# Side-chain replacements in a nanobody directed at a PRC-barrel protein

The starting design was a 124-residue nanobody (VHH) modelled against a PRC-barrel domain-containing protein from Thermococci.

Target sequence: MVMRLSAIYGKQIYNTKGNYVGYVDEVLIEIDQGCGRVLALVLPGEKVGVPYDRVTAIGDIILVRAKEE

Starting nanobody: QVQLVESGGGLVQPGGSLRLSCAASGFTVSTYDMAWFRQAPGKEREGVSWLLTIGNLTTYVDSVKDRFTISRHNANNTVYLQMNMLKPEDTAIYYCAAAKDVELWGYEDYYDYWGQGTQVTVSS

Predicted structure:
Amino acid sequence: MVMRLSAIYGKQIYNTKGNYVGYVDEVLIEIDQGCGRVLALVLPGEKVGVPYDRVTAIGDIILVRAKEE
Amino acid sequence: QVQLVESGGGLVQPGGSLRLSCAASGFTVSTYDMAWFRQAPGKEREGVSWLLTIGNLTTYVDSVKDRFTISRHNANNTVYLQMNMLKPEDTAIYYCAAAKDVELWGYEDYYDYWGQGTQVTVSS
């Protein structure tokens, strides 16, 4: 899937249990020898974020896998 | 049985350095999201630094950025927190924490395993 970063900024994040998590303030990208990958979506404030491997879907909202308790 | 044991705390003068260790047993530290939290007297416990499995991403609260470094040494299954340029406001009990998968790395409720804590005191 290809998407512009400008389309991701400000998107709301919900978890798979339907709870609101936050919105995207920053995107952390690893750059290595001409390759890049997304590592995390960072929420506003205290550098709290979602590791990108928790993301299950991106559409009108971003869906992340809820932590199982 | 998972266990985390912190060590390396102590009394240090302002501007000094300490290295905290978190020895893990019952799991392999490279497969868990690892964190350091701290609790100052009379305050709520707060996050300090994180080492995530994705990309070995390290991150820090702004107040310790460029002074603290989190690292992992897989051979001895230990996570470290190197603390440089210590200030009196860094005085706290420091806790090591681990989770298999965090939803948000900054919130302590997502961490399943905790050490007993080690005291760091920065004073003249």

Residues are numbered sequentially along each chain, without an antibody numbering scheme. All structures, and all gains, losses and neutral effects described here, were computed and not measured.

The nanobody sat on the target through CDR2 and CDR3. In CDR2, I54 and L57 covered a patch around target L28, L39 and P51. In CDR3, W105 lay along target residues 47–51 and formed a backbone hydrogen bond with target G49, with L104 packed alongside. Nanobody E103 hydrogen-bonded to target N15, while Y110 and D112 met target K67.

## 1. A99P

Nanobody A99, near the start of CDR3, only grazed target K67. Replacing it with proline was predicted to weaken binding greatly, and no reliable pose emerged. Proline restricts the backbone and lacks an amide hydrogen, so it may have distorted the loop.

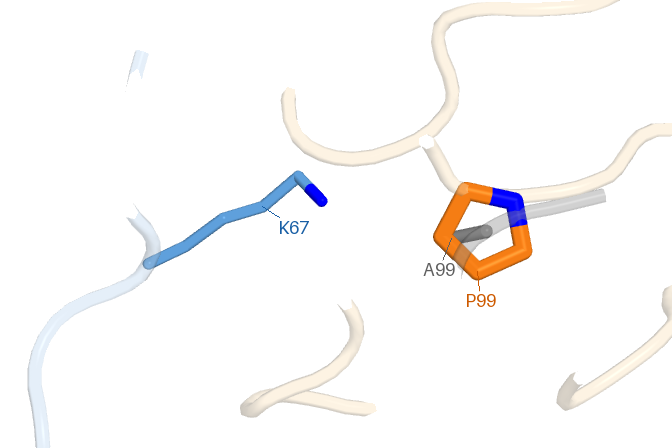
A99P, laid onto the earlier design's pose, is shown near target K67, with the old side chain gray, the new one orange and the target blue. In every panel, a dashed line is a polar contact in that particular model; the text goes by what most predictions agree on, which may be fewer bonds.

## 2. D109W

D109 in CDR3 had no consistent contact with the target. Tryptophan here left predicted binding essentially unchanged, and the starting design was retained. The new ring found no steady partner either, which probably explains the indifference, although nanobody L104 picked up target V50.

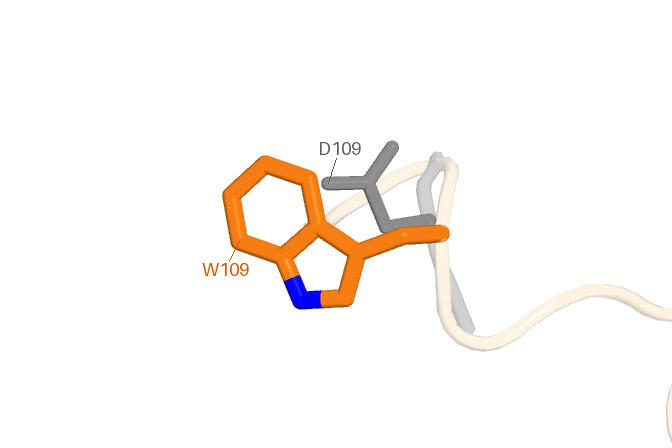
D109W is shown with no target residue close enough to be drawn.

## 3. L104D

In CDR3, L104 rested against target V21, L43, V48 and G49. Predicted binding fell sharply with aspartate, and the mutant could not be placed with confidence. Pressing a carboxylate against this largely nonpolar surface probably costs hydration with little in return.

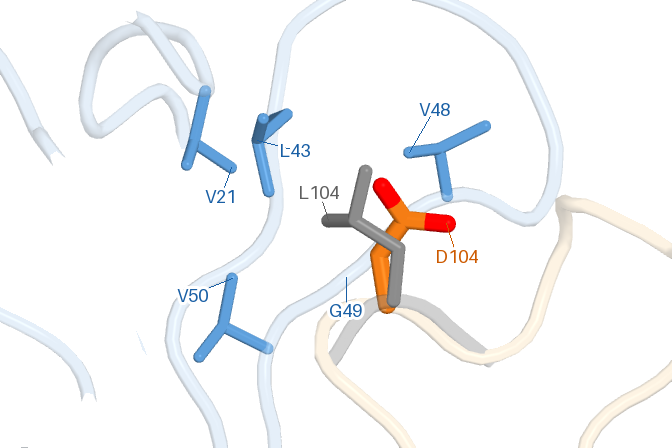
L104D is shown with target V21, L43, V48, G49 and V50.

## 4. Y107D

CDR3 residue Y107 brushed target V48. Its replacement by aspartate was predicted to strengthen binding, and this mutant became the best design so far. D107 had no lasting target contact, but nanobody W50 now packed against target V48, while I54 lost target P51 and L104 lost target V21. Removing the ring may have let the binder settle differently around V48.

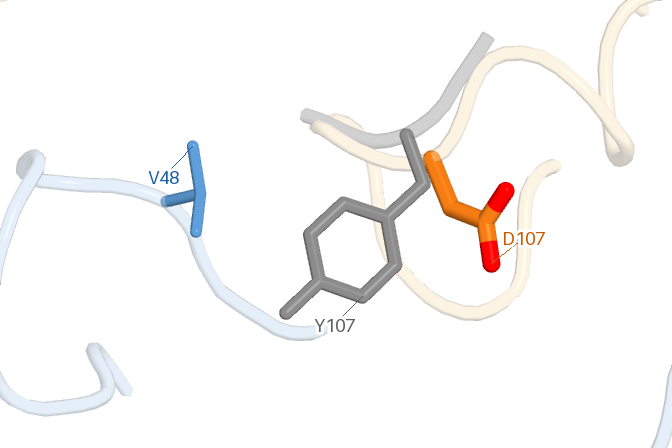
Y107D is shown with target V48.

## 5. L104Y

In the Y107D design, L104 touched target L43, V48 and G49. Tyrosine was predicted to weaken binding and was not kept. It packed against target V21, L43 and V50, and nanobody I54 regained target P51, but neither residue 104 nor W50 still packed against target V48. The larger ring may have shifted the binder away from that valine.

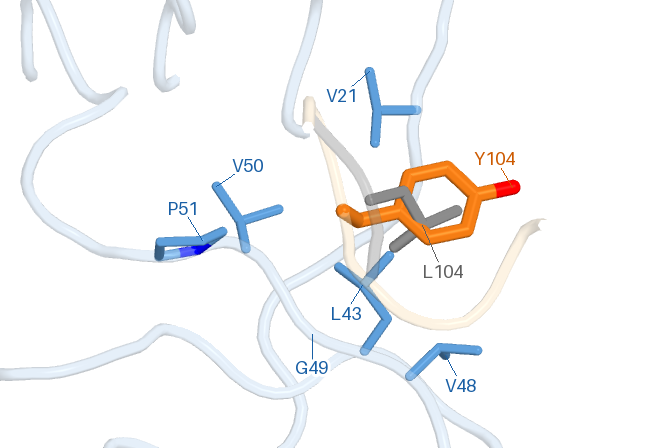
L104Y is shown with target V21, L43 and V48 through P51.

## 6. Y110S

Y110 in CDR3 leaned on target K67. Shortening it to serine made no appreciable difference to predicted binding, so the Y107D design stood. Serine scarcely reached the lysine, and nanobody W50 moved from target V48 to K47. The aromatic ring appeared dispensable.

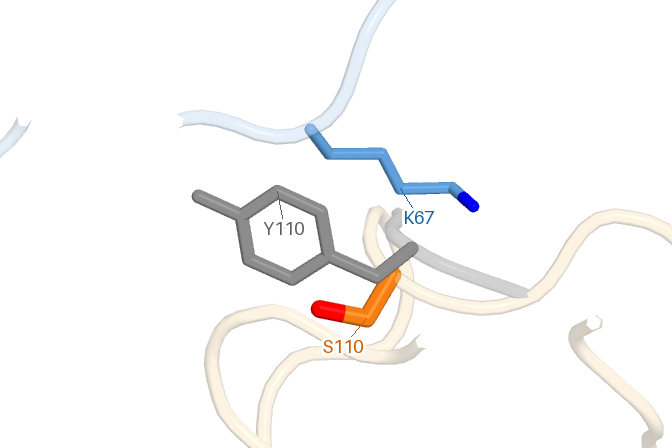
Y110S is shown with target K67.

## 7. E103Y and D112Y

Both replacements lay in CDR3, where E103 hydrogen-bonded to target N15 and the K67 backbone, and D112 formed a salt bridge with K67. The pair was predicted to leave binding about the same and was not carried forward. Y103 kept a hydrogen bond to target N15 and packed against R54, A66 and K67, whereas Y112 only skimmed target E68. New packing may have offset the lost salt bridge, but the two effects were not separated.

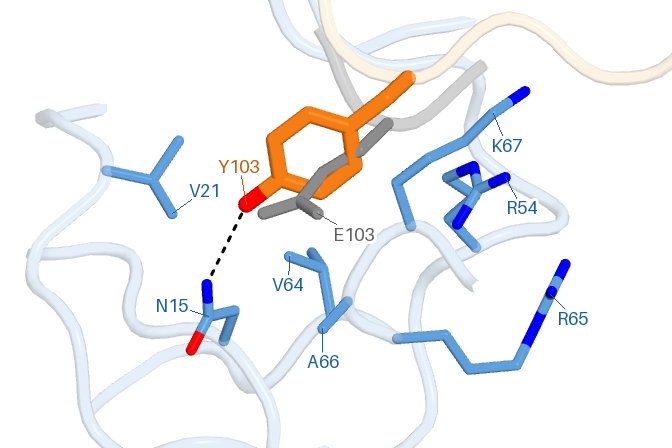
E103Y is shown with target N15, V21, R54 and V64 through K67.

## 8. W50L

Nanobody W50, in CDR2, packed against target V48. Leucine was predicted to weaken binding severely, leaving no dependable pose. That modest contact hardly explains so large an effect, and the tryptophan may also have supported the nanobody's own loops.

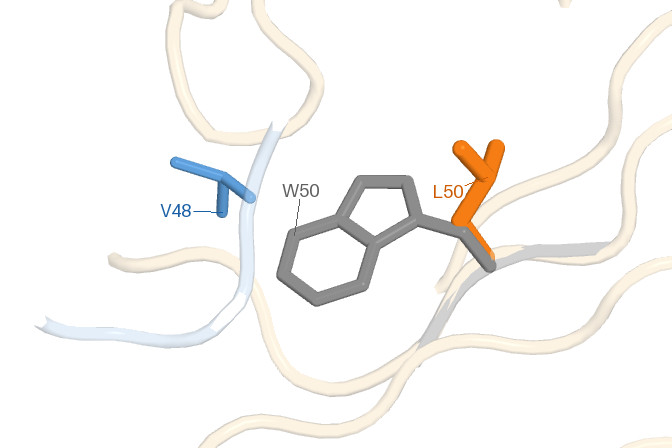
W50L, laid onto the earlier design's pose, is shown with target V48.

## 9. V102Q and W105M

In CDR3, V102 touched target P51 and made a backbone hydrogen bond to R54. W105 covered target A40 and V48 through P51, hydrogen-bonding to the K47 and G49 backbones. Glutamine and methionine together brought a large predicted loss of binding, with no convincing pose. Losing the broad indole was a plausible cause, although V102Q could also have contributed.

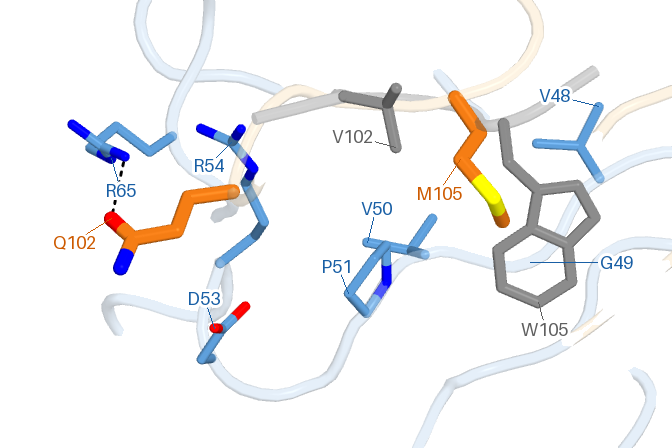
W105M and V102Q are shown with target V48 through P51, D53, R54 and R65.

## 10. T59Y

CDR2 residue T59 made only glancing contact with target K47. Tyrosine was predicted to strengthen binding and joined Y107D in the best design so far. Its ring reached target L28, V42 and V48, apparently covering a hydrophobic patch beyond the reach of threonine. Nanobody G106 also gained a backbone hydrogen bond with target K47, and L104 exchanged target V48 for V21 and K47.

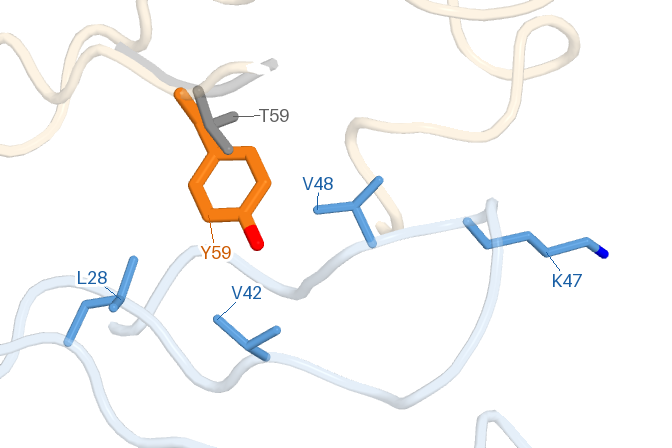
T59Y is shown with target L28, V42, K47 and V48.

## 11. W50M and L57V

These replacements altered CDR2, where W50 contacted target V48 and L57 contacted target L28 and L39. Binding was predicted to weaken markedly. M50 had no stable target contact, V57 kept only L39, and nanobody I54 and Y59 both lost packing. A new salt bridge from nanobody E46 to target K47 did not compensate. Smaller side chains probably loosened the hydrophobic cover, though neither replacement could be blamed alone.

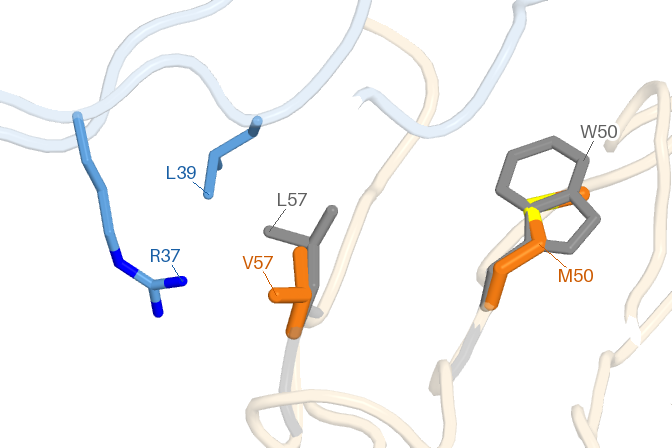
L57V and W50M are shown with target R37 and L39, with the old binder laid onto the new pose.

## 12. I54V and Y59L

Also in CDR2, I54 lay against target L39, Y52 and D53, and Y59 against target L28, V42 and V48. Valine and leucine together were predicted to weaken binding considerably. V54 touched target L39 and P51, while L59 hardly reached L28, and the bond from nanobody G106 to target K47 disappeared. Both residues remained hydrophobic, suggesting that size and shape mattered at one or both sites.

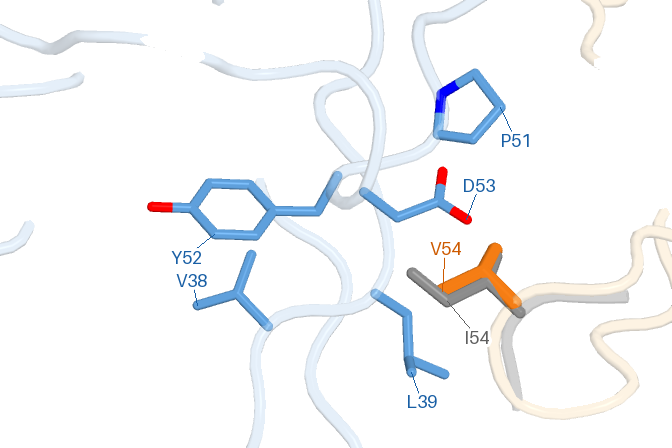
I54V is shown with target V38, L39, P51, Y52 and D53.

## 13. L104S and Y110L

In CDR3, L104 now contacted target V21 and K47, and Y110 contacted target K67. The double mutant was predicted to strengthen binding and became the best design so far, retaining Y107D and T59Y. S104 still touched K47, and L110 still touched K67. Nanobody K100 and D101 gained backbone hydrogen bonds to target K67 and R54, respectively, while V102 lost its hold on P51 and R54, and D101 lost a salt bridge to R65. The loop may have reseated more favorably, but neither replacement was tested alone.

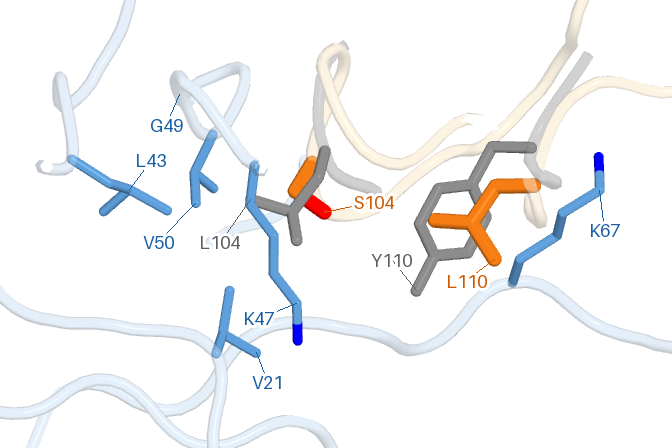
L104S and Y110L are shown with target V21, L43, K47, G49, V50 and K67.

## 14. D112S

CDR3 residue D112 still formed its salt bridge with target K67. With serine, predicted binding dropped steeply. S112 hydrogen-bonded to the lysine, and nanobody I54 lost target L39 and Y52. Charge pairing probably helped in this design, although the neutral E103Y and D112Y mutant suggested that it was not always essential.

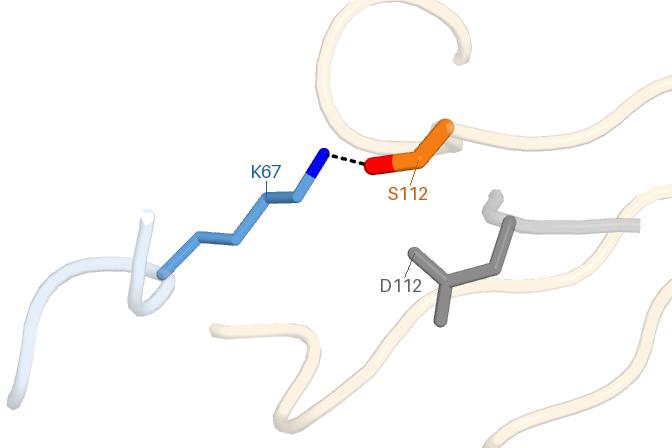
D112S is shown with target K67.

## 15. Y59S

Y59 in CDR2 spanned target L28, V42 and V48. Serine was predicted to weaken binding drastically and yielded no credible pose. This supported a role for the ring, and since the original threonine had allowed a pose, the design may have come to depend on it.

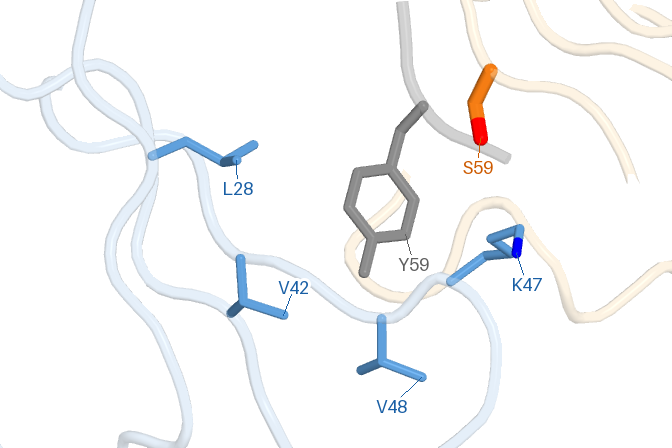
Y59S is shown with target L28, V42, K47 and V48.

## 16. S104D

S104 in CDR3 sat against target K47. A large weakening of binding was predicted for aspartate. D104 packed against target V48 and hydrogen-bonded to the G49 backbone, while nanobody W50 and Y59 both lost V48. As with L104D, a carboxylate seemed ill suited to this surface, despite the nearby lysine.

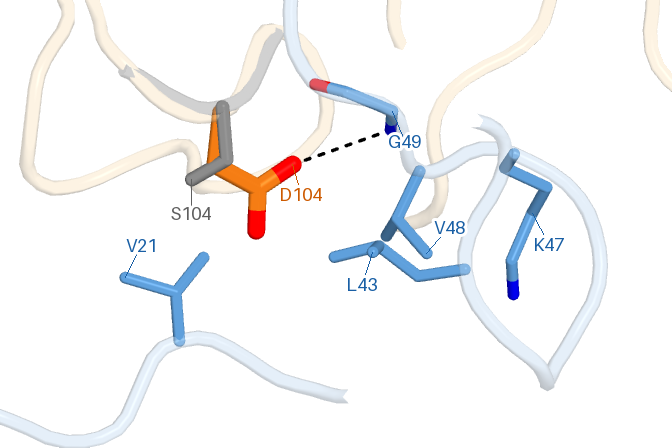
S104D is shown with target V21, L43, K47, V48 and G49.

## 17. T58R and V102L

T58 in CDR2 had no persistent target contact, and V102 in CDR3 lightly touched target P51, R54 and K67. Arginine and leucine together were predicted to weaken binding substantially. R58 found no steady partner and L102 remained marginal, while nanobody I54, L57 and E103 lost target Y52, L39 and V64, respectively. Contacts at the replaced positions did not explain the decline.

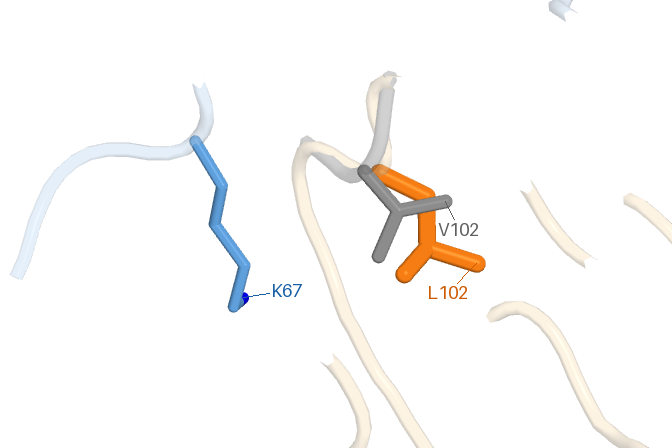
V102L is shown with target K67.

## Final design and target preferences

The best design overall was mutant 13, carrying T59Y, L104S, Y107D and Y110L. It had a confidently modelled interface and was predicted to bind much more strongly than the start.

Final nanobody: QVQLVESGGGLVQPGGSLRLSCAASGFTVSTYDMAWFRQAPGKEREGVSWLLTIGNLTYYVDSVKDRFTISRHNANNTVYLQMNMLKPEDTAIYYCAAAKDVESWGDEDLYDYWGQGTQVTVSS

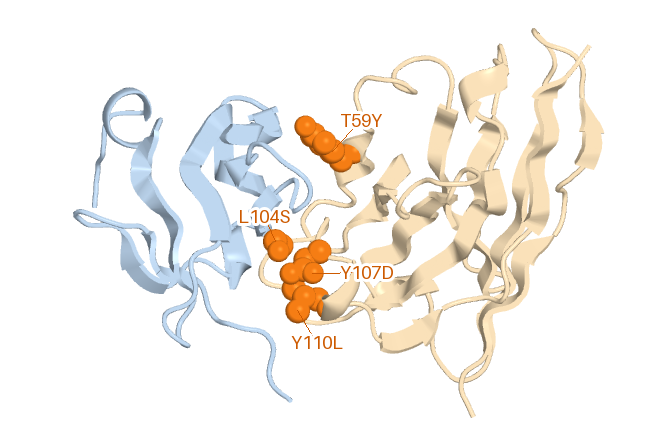
The final complex is shown with the target pale blue, the binder pale orange and side chains that differ from the start as orange spheres.

The predictions favored broad hydrophobic cover of the target. Nanobody Y59 supplied an aromatic ring over target L28, V42 and V48, with W50 alongside, while the aliphatic I54 and L57 covered the region around target L39. Nanobody W105 lay across target V48 through P51, although its contribution was never isolated.

Polar contacts completed the modelled interface. The CDR3 backbone bonded to target K47, G49, R54 and K67, nanobody E103 to target N15, and the acidic D112 paired with target K67. On the nanobody, aspartate was preferred to tyrosine at 107, position 104 accommodated leucine or a small neutral serine, and position 110 needed no ring.

The predictions argued against proline at nanobody position 99, aspartate or tyrosine at 104, serine at 112, and shrinking the hydrophobic side chains of CDR2, especially W50 and Y59.